Recognition of a HigA family antidote protein by a nanobody

The target is an addiction module antidote protein of the HigA family from Gilliamella, or possibly one domain of it: MIIGAFMEMFNPSHPGEILLDEVLPNTLNMTITDFAKHLGFSRETISRVLHGKAPISPTLAWRLELAGISTARMWLSLQSQYDLWQIKHKSNQPEIIRLVPCIDEDEDILRIAEDRLRNPGKIIEVNVDDL

The starting binder is a nanobody of 120 residues: QVKLQQSGGGLVQPGGSLRLSCAASESLSDLFIMGWYRQAPGNQRELVATILNPSITNYADSVKGRFTISRDNAKNTVYLQMNNLEPGDTAVYYCNLKLLGGSRKLEDYWGQGTQVTVSS

Modelled complex:
């Protein structure tokens, strides 16, 4: 069983906020300044991530892993899930037309094929829209 | 749902040792923090030790050098080795797991508790 980053999340927190609210206070006992210095970033850069104002970059995710804070893959997955949730729940999105047929059309195609086998010569006329 | 099963504890003389165990019911492969908290009567529950996967540890000042938290990933088990015990270590010890849930923050799971008594 897989728990965590590989499950589909509902309304996920920004992963920087998980670092700020859960990881730092429970395990690391570091100020934001000290944490940033350890990772080789400016305090401002890390503060923006921790407050959900900037994404966890691949560089930051890798340095978190090097510091022993889970894995880069996990942090990037969490960031991706957050970003996707935000995009899916934006207002005023463009209309994107599906490029492949619906599953229900596949059922219709199978029914039409069965009719063609029984009644050669008429099936094409019935299903012009499906072909 | 994850369940935590604790074992160990008991009565020991000052200067003695005990080892506490806490087994998680499921394999843990993502972000998690496991640890031990303790509560003496009339007091708030306090942190003793934590381990962040894979290996970052943190200890309360009162137990540094005497207690060691460790993890056996193959058994999904965390251990607290308690050496040089003092009467002030007498408490109910609780295993804790903070695990990334389905939506947002780390979710807390607690073991049932085990009594540790240090008395001559």
């Amino acid at each position: 069983m897989i728990i965590g980053a590989f499950m589909e999340m509902f309304n996920p927190s920004h992963p920087g906020e998980i670092l700020l609210d859960e990881v730092l206070p429970n395990t690391l006992n570091m100020t934001i300044t000290d944490f940033a210095k350890h990772l080789g970033f400016s305090r401002e850069t890390i503060s923006r991530v921790l407050h959900g104002k900037a994404p966890i970059s691949p560089t930051l995710a890798w340095r978190l892993e090097l510091a022993g804070i889970s894995t880069a893959r996990m942090w990037l997955s969490l960031q991706s899930q957050y970003d996707l949730w935000q995009i899916k729940h934006k207002s005023n999105q463009p209309e994107i037309i599906r490029l492949v047929p619906c599953i229900d059309e596949d059922e219709d195609i199978l029914r039409i094929a069965e009719d063609r086998l029984r009644n050669p010569g008429k099936i094409i006329e019935v299903n012009v829209d499906d072909l | 749902q994850v369940k935590l099963q604790q074992s160990g504890g008991g009565l020991v003389q000052p200067g003695g040792s005990l080892r506490l165990s806490c087994a998680a019911s499921e394999s843990l492969s993502d972000l998690f923090i496991m640890g031990w908290y303790r509560q003496a009567p009339g007091n708030q529950r306090e942190l003793v030790a934590t381990i962040l996967n894979p290996s970052i540890t943190n200890y309360a000042d009162s137990v540094k050098g005497r207690f060691t938290i460790s993890r056996d990933n193959a058994k999904n088990t965390v251990y607290l080795q308690m050496n040089n015990l003092e009467p002030g270590d007498t408490a109910v010890y609780y295993c804790n797991l903070k695990l990334l849930g389905g939506s947002r923050k780390l979710e807390d799971y607690w073991g049932q508790g085990t009594q540790v008594t240090v008395s001559s």

Residues are numbered sequentially along each chain, without an antibody numbering scheme. The site on the target combines helical residues, including Ile18, Glu22, Asn26, Thr27, Leu28, Met74 and Leu78, with loops at Phe10 to Ser13 and Gly68 to Ser70. The binder's CDR1 lies against Met74, its CDR2 spans Asn26 to Leu28 and the Gly68 loop, and its CDR3 reaches Ser13, Glu22 and Leu78. All structures are computed, and each mutation's effect comes from comparing predicted interfaces rather than from measurement.

Each mutant carries one change to the current lead, which is initially the starting binder. L100G removes a CDR3 side chain that rests on the target's Met9 and Leu78. The predicted verdict on binding is strongly unfavorable. The mutant cannot be placed on the target with confidence, so its contacts are unknown. Glycine probably costs a hydrophobic contact and may also loosen the loop.

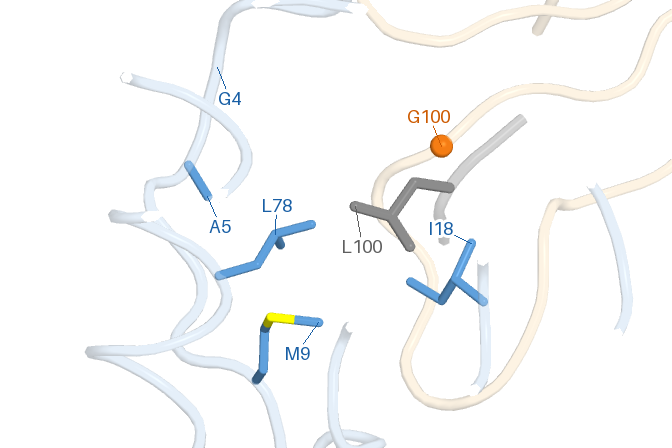
L100G near the target's Met9, Ile18 and Leu78, with the old side chain in gray, the new residue in orange and target residues in blue. The close-ups each come from a single predicted structure, whose polar contacts are dashed; a bond that most other predictions lack is treated as absent in the text.

I56F enlarges a CDR2 residue lying against the target's Leu28 and Gly68. Following this mutation, the target is expected to be bound far worse than by the current lead. No reliable binding geometry emerges. Since both side chains are hydrophobic, the likely difficulty is shape: a broad, rigid ring may not fit where isoleucine does.

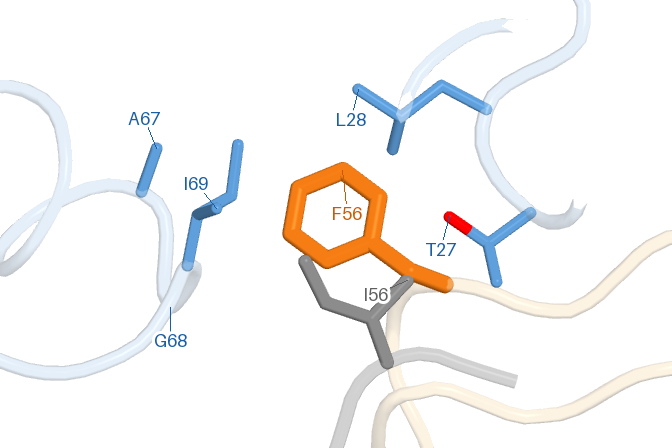
I56F beside the target's Thr27, Leu28, Gly68 and Ile69.

R104N replaces a CDR3 arginine that touches the target's Ser13. After this change, the binder shows a large predicted gain in affinity, and the mutant becomes the current lead. Asn104 nestles among the target's Met9, Pro12, Ser13 and Leu78 and hydrogen bonds to the backbone of Ser13. Elsewhere, the binder's Lys98 gains a salt bridge to the target's Glu22, and a few other contacts shift. A short, neutral amide appears to suit this recess, pairing with the backbone without bringing a charge near nonpolar groups.

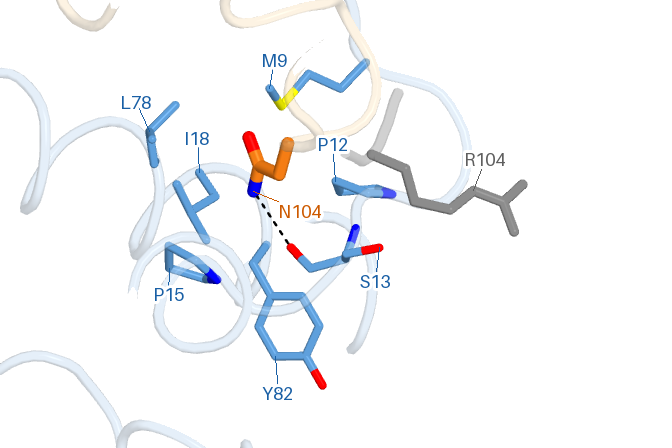
R104N among the target's Met9, Pro12, Ser13 and Leu78.

L31F alters a CDR1 leucine that now contacts the target's Ser70, Met74 and Trp75. If it is introduced, the computed verdict is a clear improvement, so this mutant takes over as the current lead. Phe31 keeps Ser70 and Met74 but loses Trp75. The binder's Asn104 adds a hydrogen bond to the backbone of the target's Leu78, and framework Leu47 meets the target's Asn26. Aromatic rings pair well with methionine, which may explain the gain, though small adjustments across the interface could also contribute.

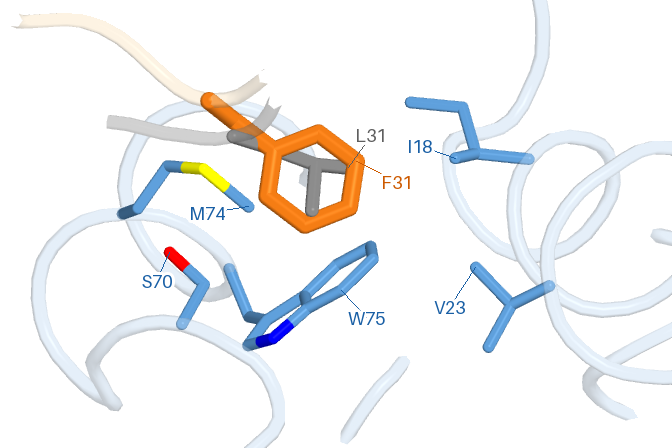
L31F next to the target's Ser70, Met74 and Trp75.

S103Q lengthens a CDR3 residue whose backbone hydrogen bonds to that of the target's Ser13. Set against the current lead, it brings essentially no change in predicted binding and is not adopted. Gln103 retains that bond, touches the target's Phe10 and hydrogen bonds to its backbone. The extra contacts may be too exposed to repay the cost of ordering a flexible side chain.

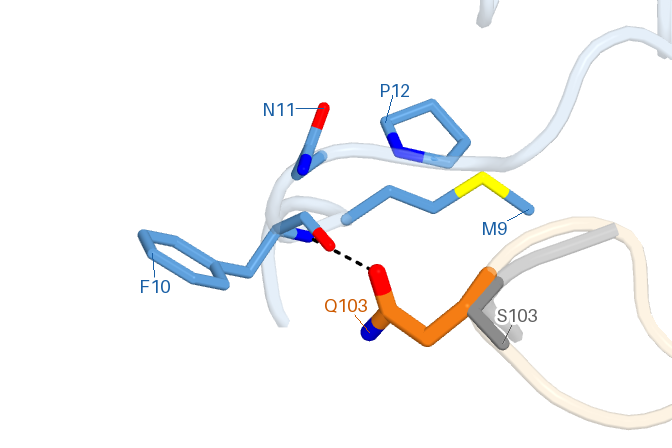
S103Q near the target's Met9, Phe10, Asn11 and Pro12.

K105R exchanges one basic residue for another in CDR3, where the lysine leans on the target's Ser13. The binder with this mutation is expected to bind about as avidly as the current lead, and lysine stays. Arg105 keeps the contact and adds a hydrogen bond to Ser13, which probably just replaces one made with water.

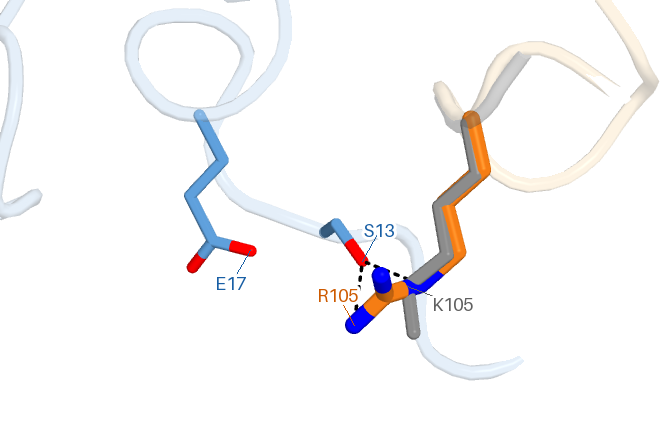
K105R beside the target's Ser13 and Glu17.

S29P affects a CDR1 serine with no persistent contact to the target. The predicted verdict is neutral, and the mutation is set aside. Pro29 likewise stays clear of the target, while the binder's Phe31 picks up the target's Ile18 and its Ile33 loses Glu22. The loop seems to tolerate proline's restricted backbone without profiting from it.

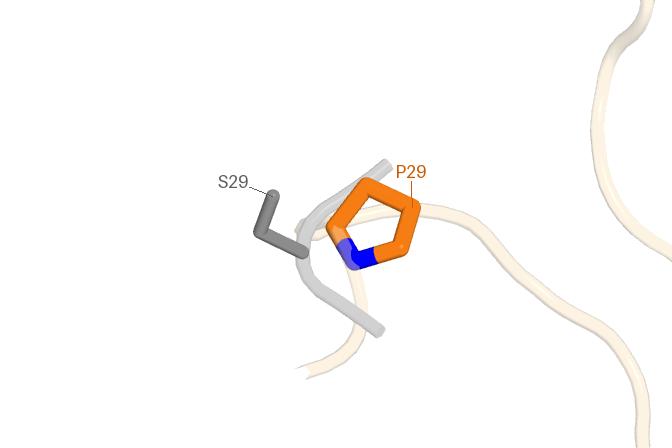
S29P, with no target residue close enough to be drawn.

L100S puts a small polar residue in place of the leucine that, in the current lead, touches the target's Leu78. The target is then predicted to be bound far more weakly. Ser100 makes no lasting contact, and a new salt bridge between the binder's Lys105 and the target's Asp21 does not compensate. Together with the glycine mutant, this points to lost hydrophobic bulk as the common cause.

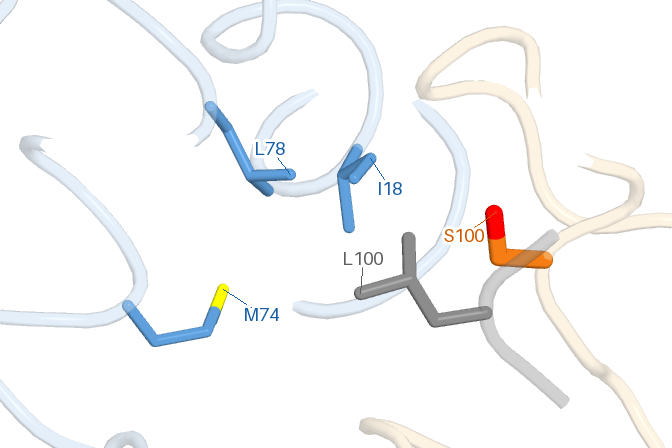
L100S near the target's Ile18, Met74 and Leu78.

S103N places an amide on the binder residue that pairs, backbone to backbone, with the target's Ser13. The modelled affinity is roughly at parity with the current lead, which is retained. Asn103 preserves the pairing and brushes the target's Phe10. As with glutamine, the main chain seems to supply the useful interaction.

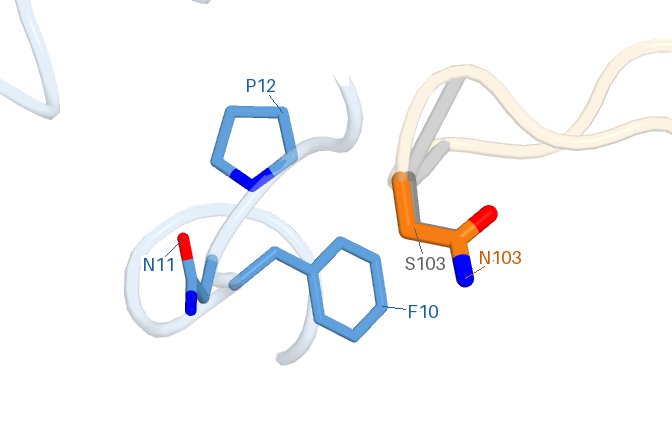
S103N near the target's Phe10, Asn11 and Pro12.

F31N replaces the binder's ring against the target's Ser70 and Met74 with a small amide. If it is introduced, the prediction is severe impairment. The modelled complex is too uncertain for contacts to be assigned. The order of preference, phenylalanine over leucine over asparagine, suggests that this patch rewards a large nonpolar surface.

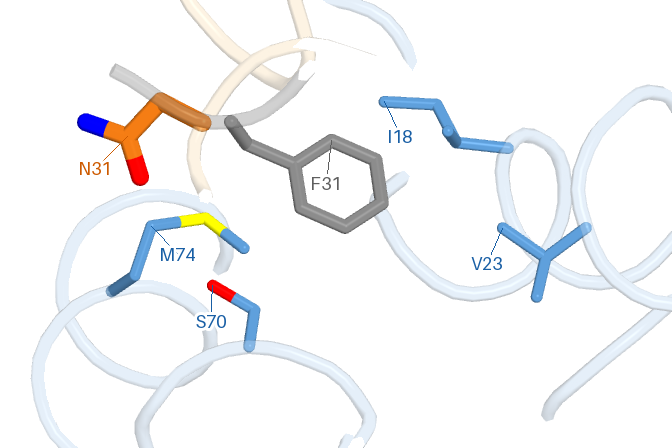
F31N near the target's Ile18, Val23, Ser70 and Met74.

N104P changes the binder's asparagine that touches the target's Pro12, Ser13 and Leu78 and hydrogen bonds to the backbones of the latter two. Relative to the current lead, this is a large regression in predicted binding. Pro104 touches all three and Met9 as well, but both hydrogen bonds vanish. Proline has no hydrogen bond donor and may also distort the loop, so filling the recess is apparently not enough.

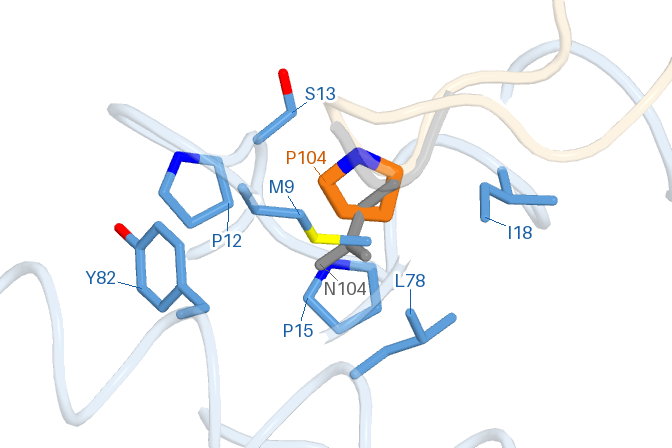
N104P among the target's Met9, Pro12, Ser13 and Leu78.

I56S shrinks the CDR2 side chain that covers the target's Leu28 and Gly68. The resulting binder is expected to bind far less avidly than the current lead. Ser56 only grazes those residues. The binder's Asn53 also loses its hydrogen bond to the Gly68 backbone, while its Leu47 and Asn58 no longer rest against the target's Asn26. With both serine and phenylalanine disfavored, isoleucine seems to provide a close nonpolar fit that seats the surrounding surface.

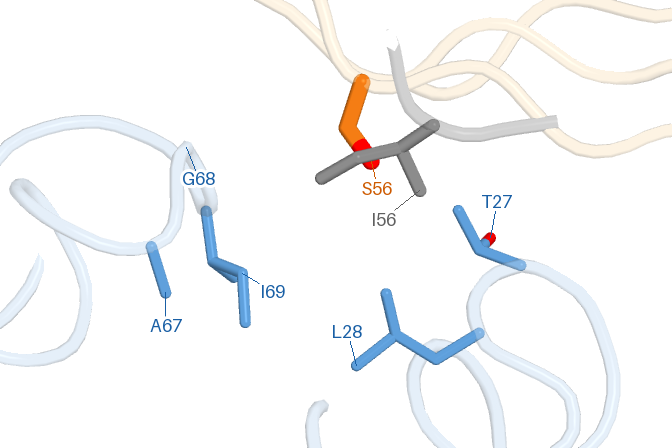
I56S beside the target's Thr27, Leu28, Gly68 and Ile69.

S103R adds a positive charge at the binder's backbone link to the target's Ser13. The computed verdict is neutral, and serine is kept. Arg103 maintains the link and lies against the target's Phe10. Its charge finds no acidic partner and presumably remains solvated.

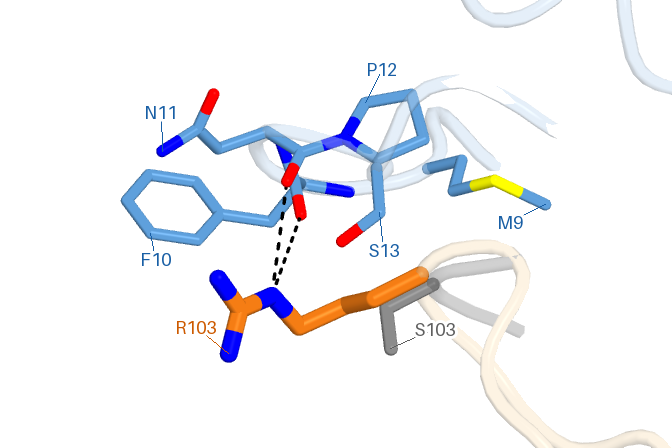
S103R near the target's Phe10, Pro12 and Ser13.

S103Y gives the same Ser13-bonded position an aromatic ring. Following this mutation, the target is predicted to be bound about as well as by the current lead, which stands. Tyr103 keeps the backbone bond and meets the target's Phe10, but the contact is probably too peripheral to matter.

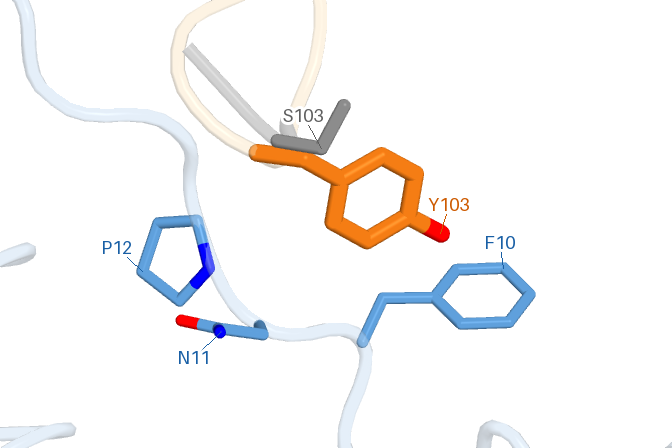
S103Y near the target's Phe10, Asn11 and Pro12.

S103L makes the binder's partner of Ser13 aliphatic. Predicted affinity is about level with the current lead, so the mutation is not carried forward. Leu103 touches the target's Phe10 and Pro12, with the backbone bond intact. Such indifference to side chain chemistry is what a contact made through the main chain would produce.

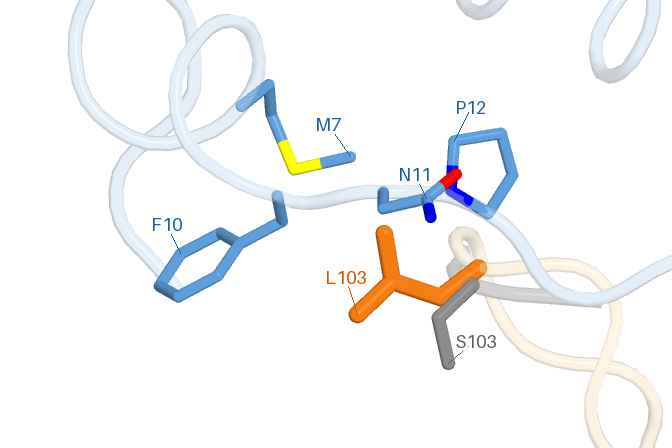
S103L near the target's Met7, Phe10 and Pro12.

N104K substitutes a long cation for the binder's amide that bridges the backbones of the target's Ser13 and Leu78. With it, binding is predicted to be plainly impaired. Lys104 still touches the target's Pro12 and Leu78 but loses Ser13 and both hydrogen bonds. Like the original arginine, it is probably too long to pair with the backbone as asparagine does.

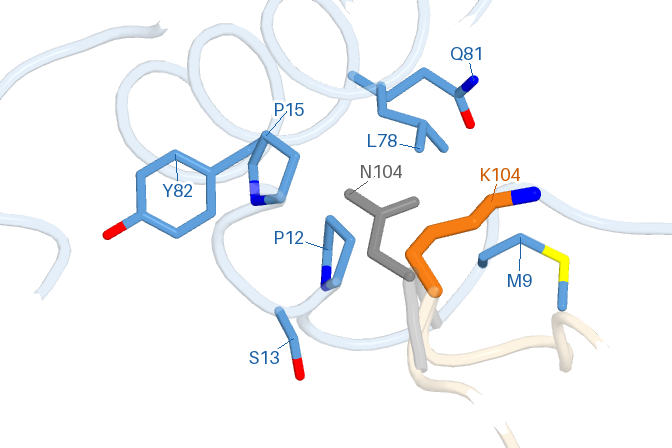
N104K among the target's Pro12, Ser13, Leu78 and Tyr82.

N53H replaces a CDR2 asparagine that hydrogen bonds to the backbone of the target's Gly68. The prediction is a clear regression from the current lead. His53 loses the bond and scarcely reaches Gly68, although the binder's Leu52 regains contact with the target's Thr27. The bulkier ring likely cannot present a donor in the same place.

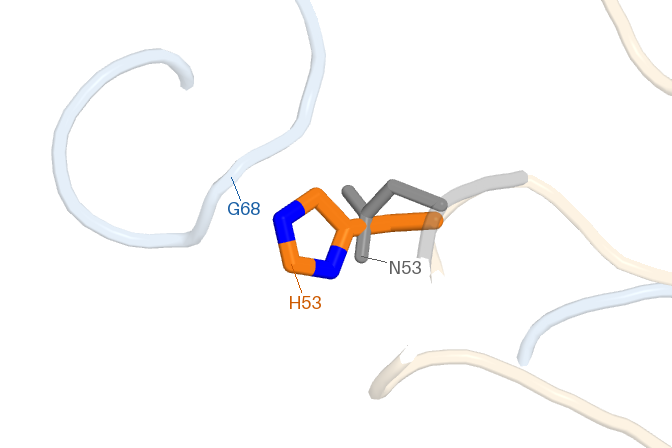
N53H beside the target's Gly68.

The best design overall carries R104N and L31F, and it is predicted, with a confidently modelled interface, to bind far better than the starting nanobody: QVKLQQSGGGLVQPGGSLRLSCAASESLSDFFIMGWYRQAPGNQRELVATILNPSITNYADSVKGRFTISRDNAKNTVYLQMNNLEPGDTAVYYCNLKLLGGSNKLEDYWGQGTQVTVSS

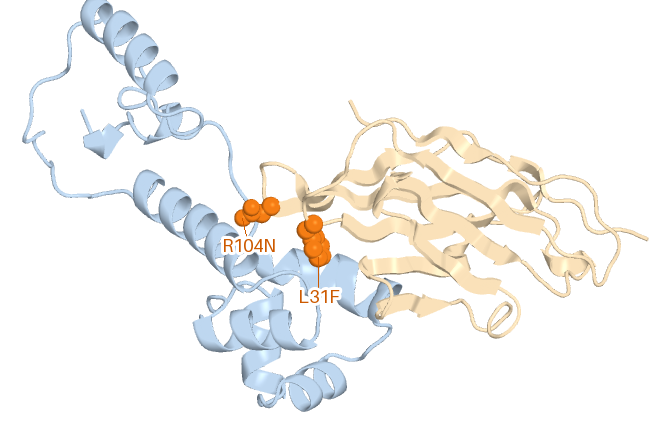
The final complex, with the target in pale blue, the binder in pale orange and the side chains changed by R104N and L31F as orange spheres.

For this target, the predictions favor three hydrophobic anchors on the binder: an aromatic ring at position 31 against Met74, isoleucine at 56 against Leu28 and Gly68, and leucine at 100 against Leu78. They also favor short amides that bond to the target's backbone, with Asn104 at Ser13 and Leu78, and Asn53 at Gly68. The binder's Lys98 salt bridge to Glu22 and its Thr50 and Asn58 bonds to the Asn26 backbone complete the modelled interface, though these positions are untested. Position 103 accepts varied side chains, 29 tolerates proline and 105 takes either lysine or arginine, all without predicted gain. The changes to avoid are small or polar residues at the anchors, a bulky ring at 56 or 53, and proline or a long basic side chain at 104.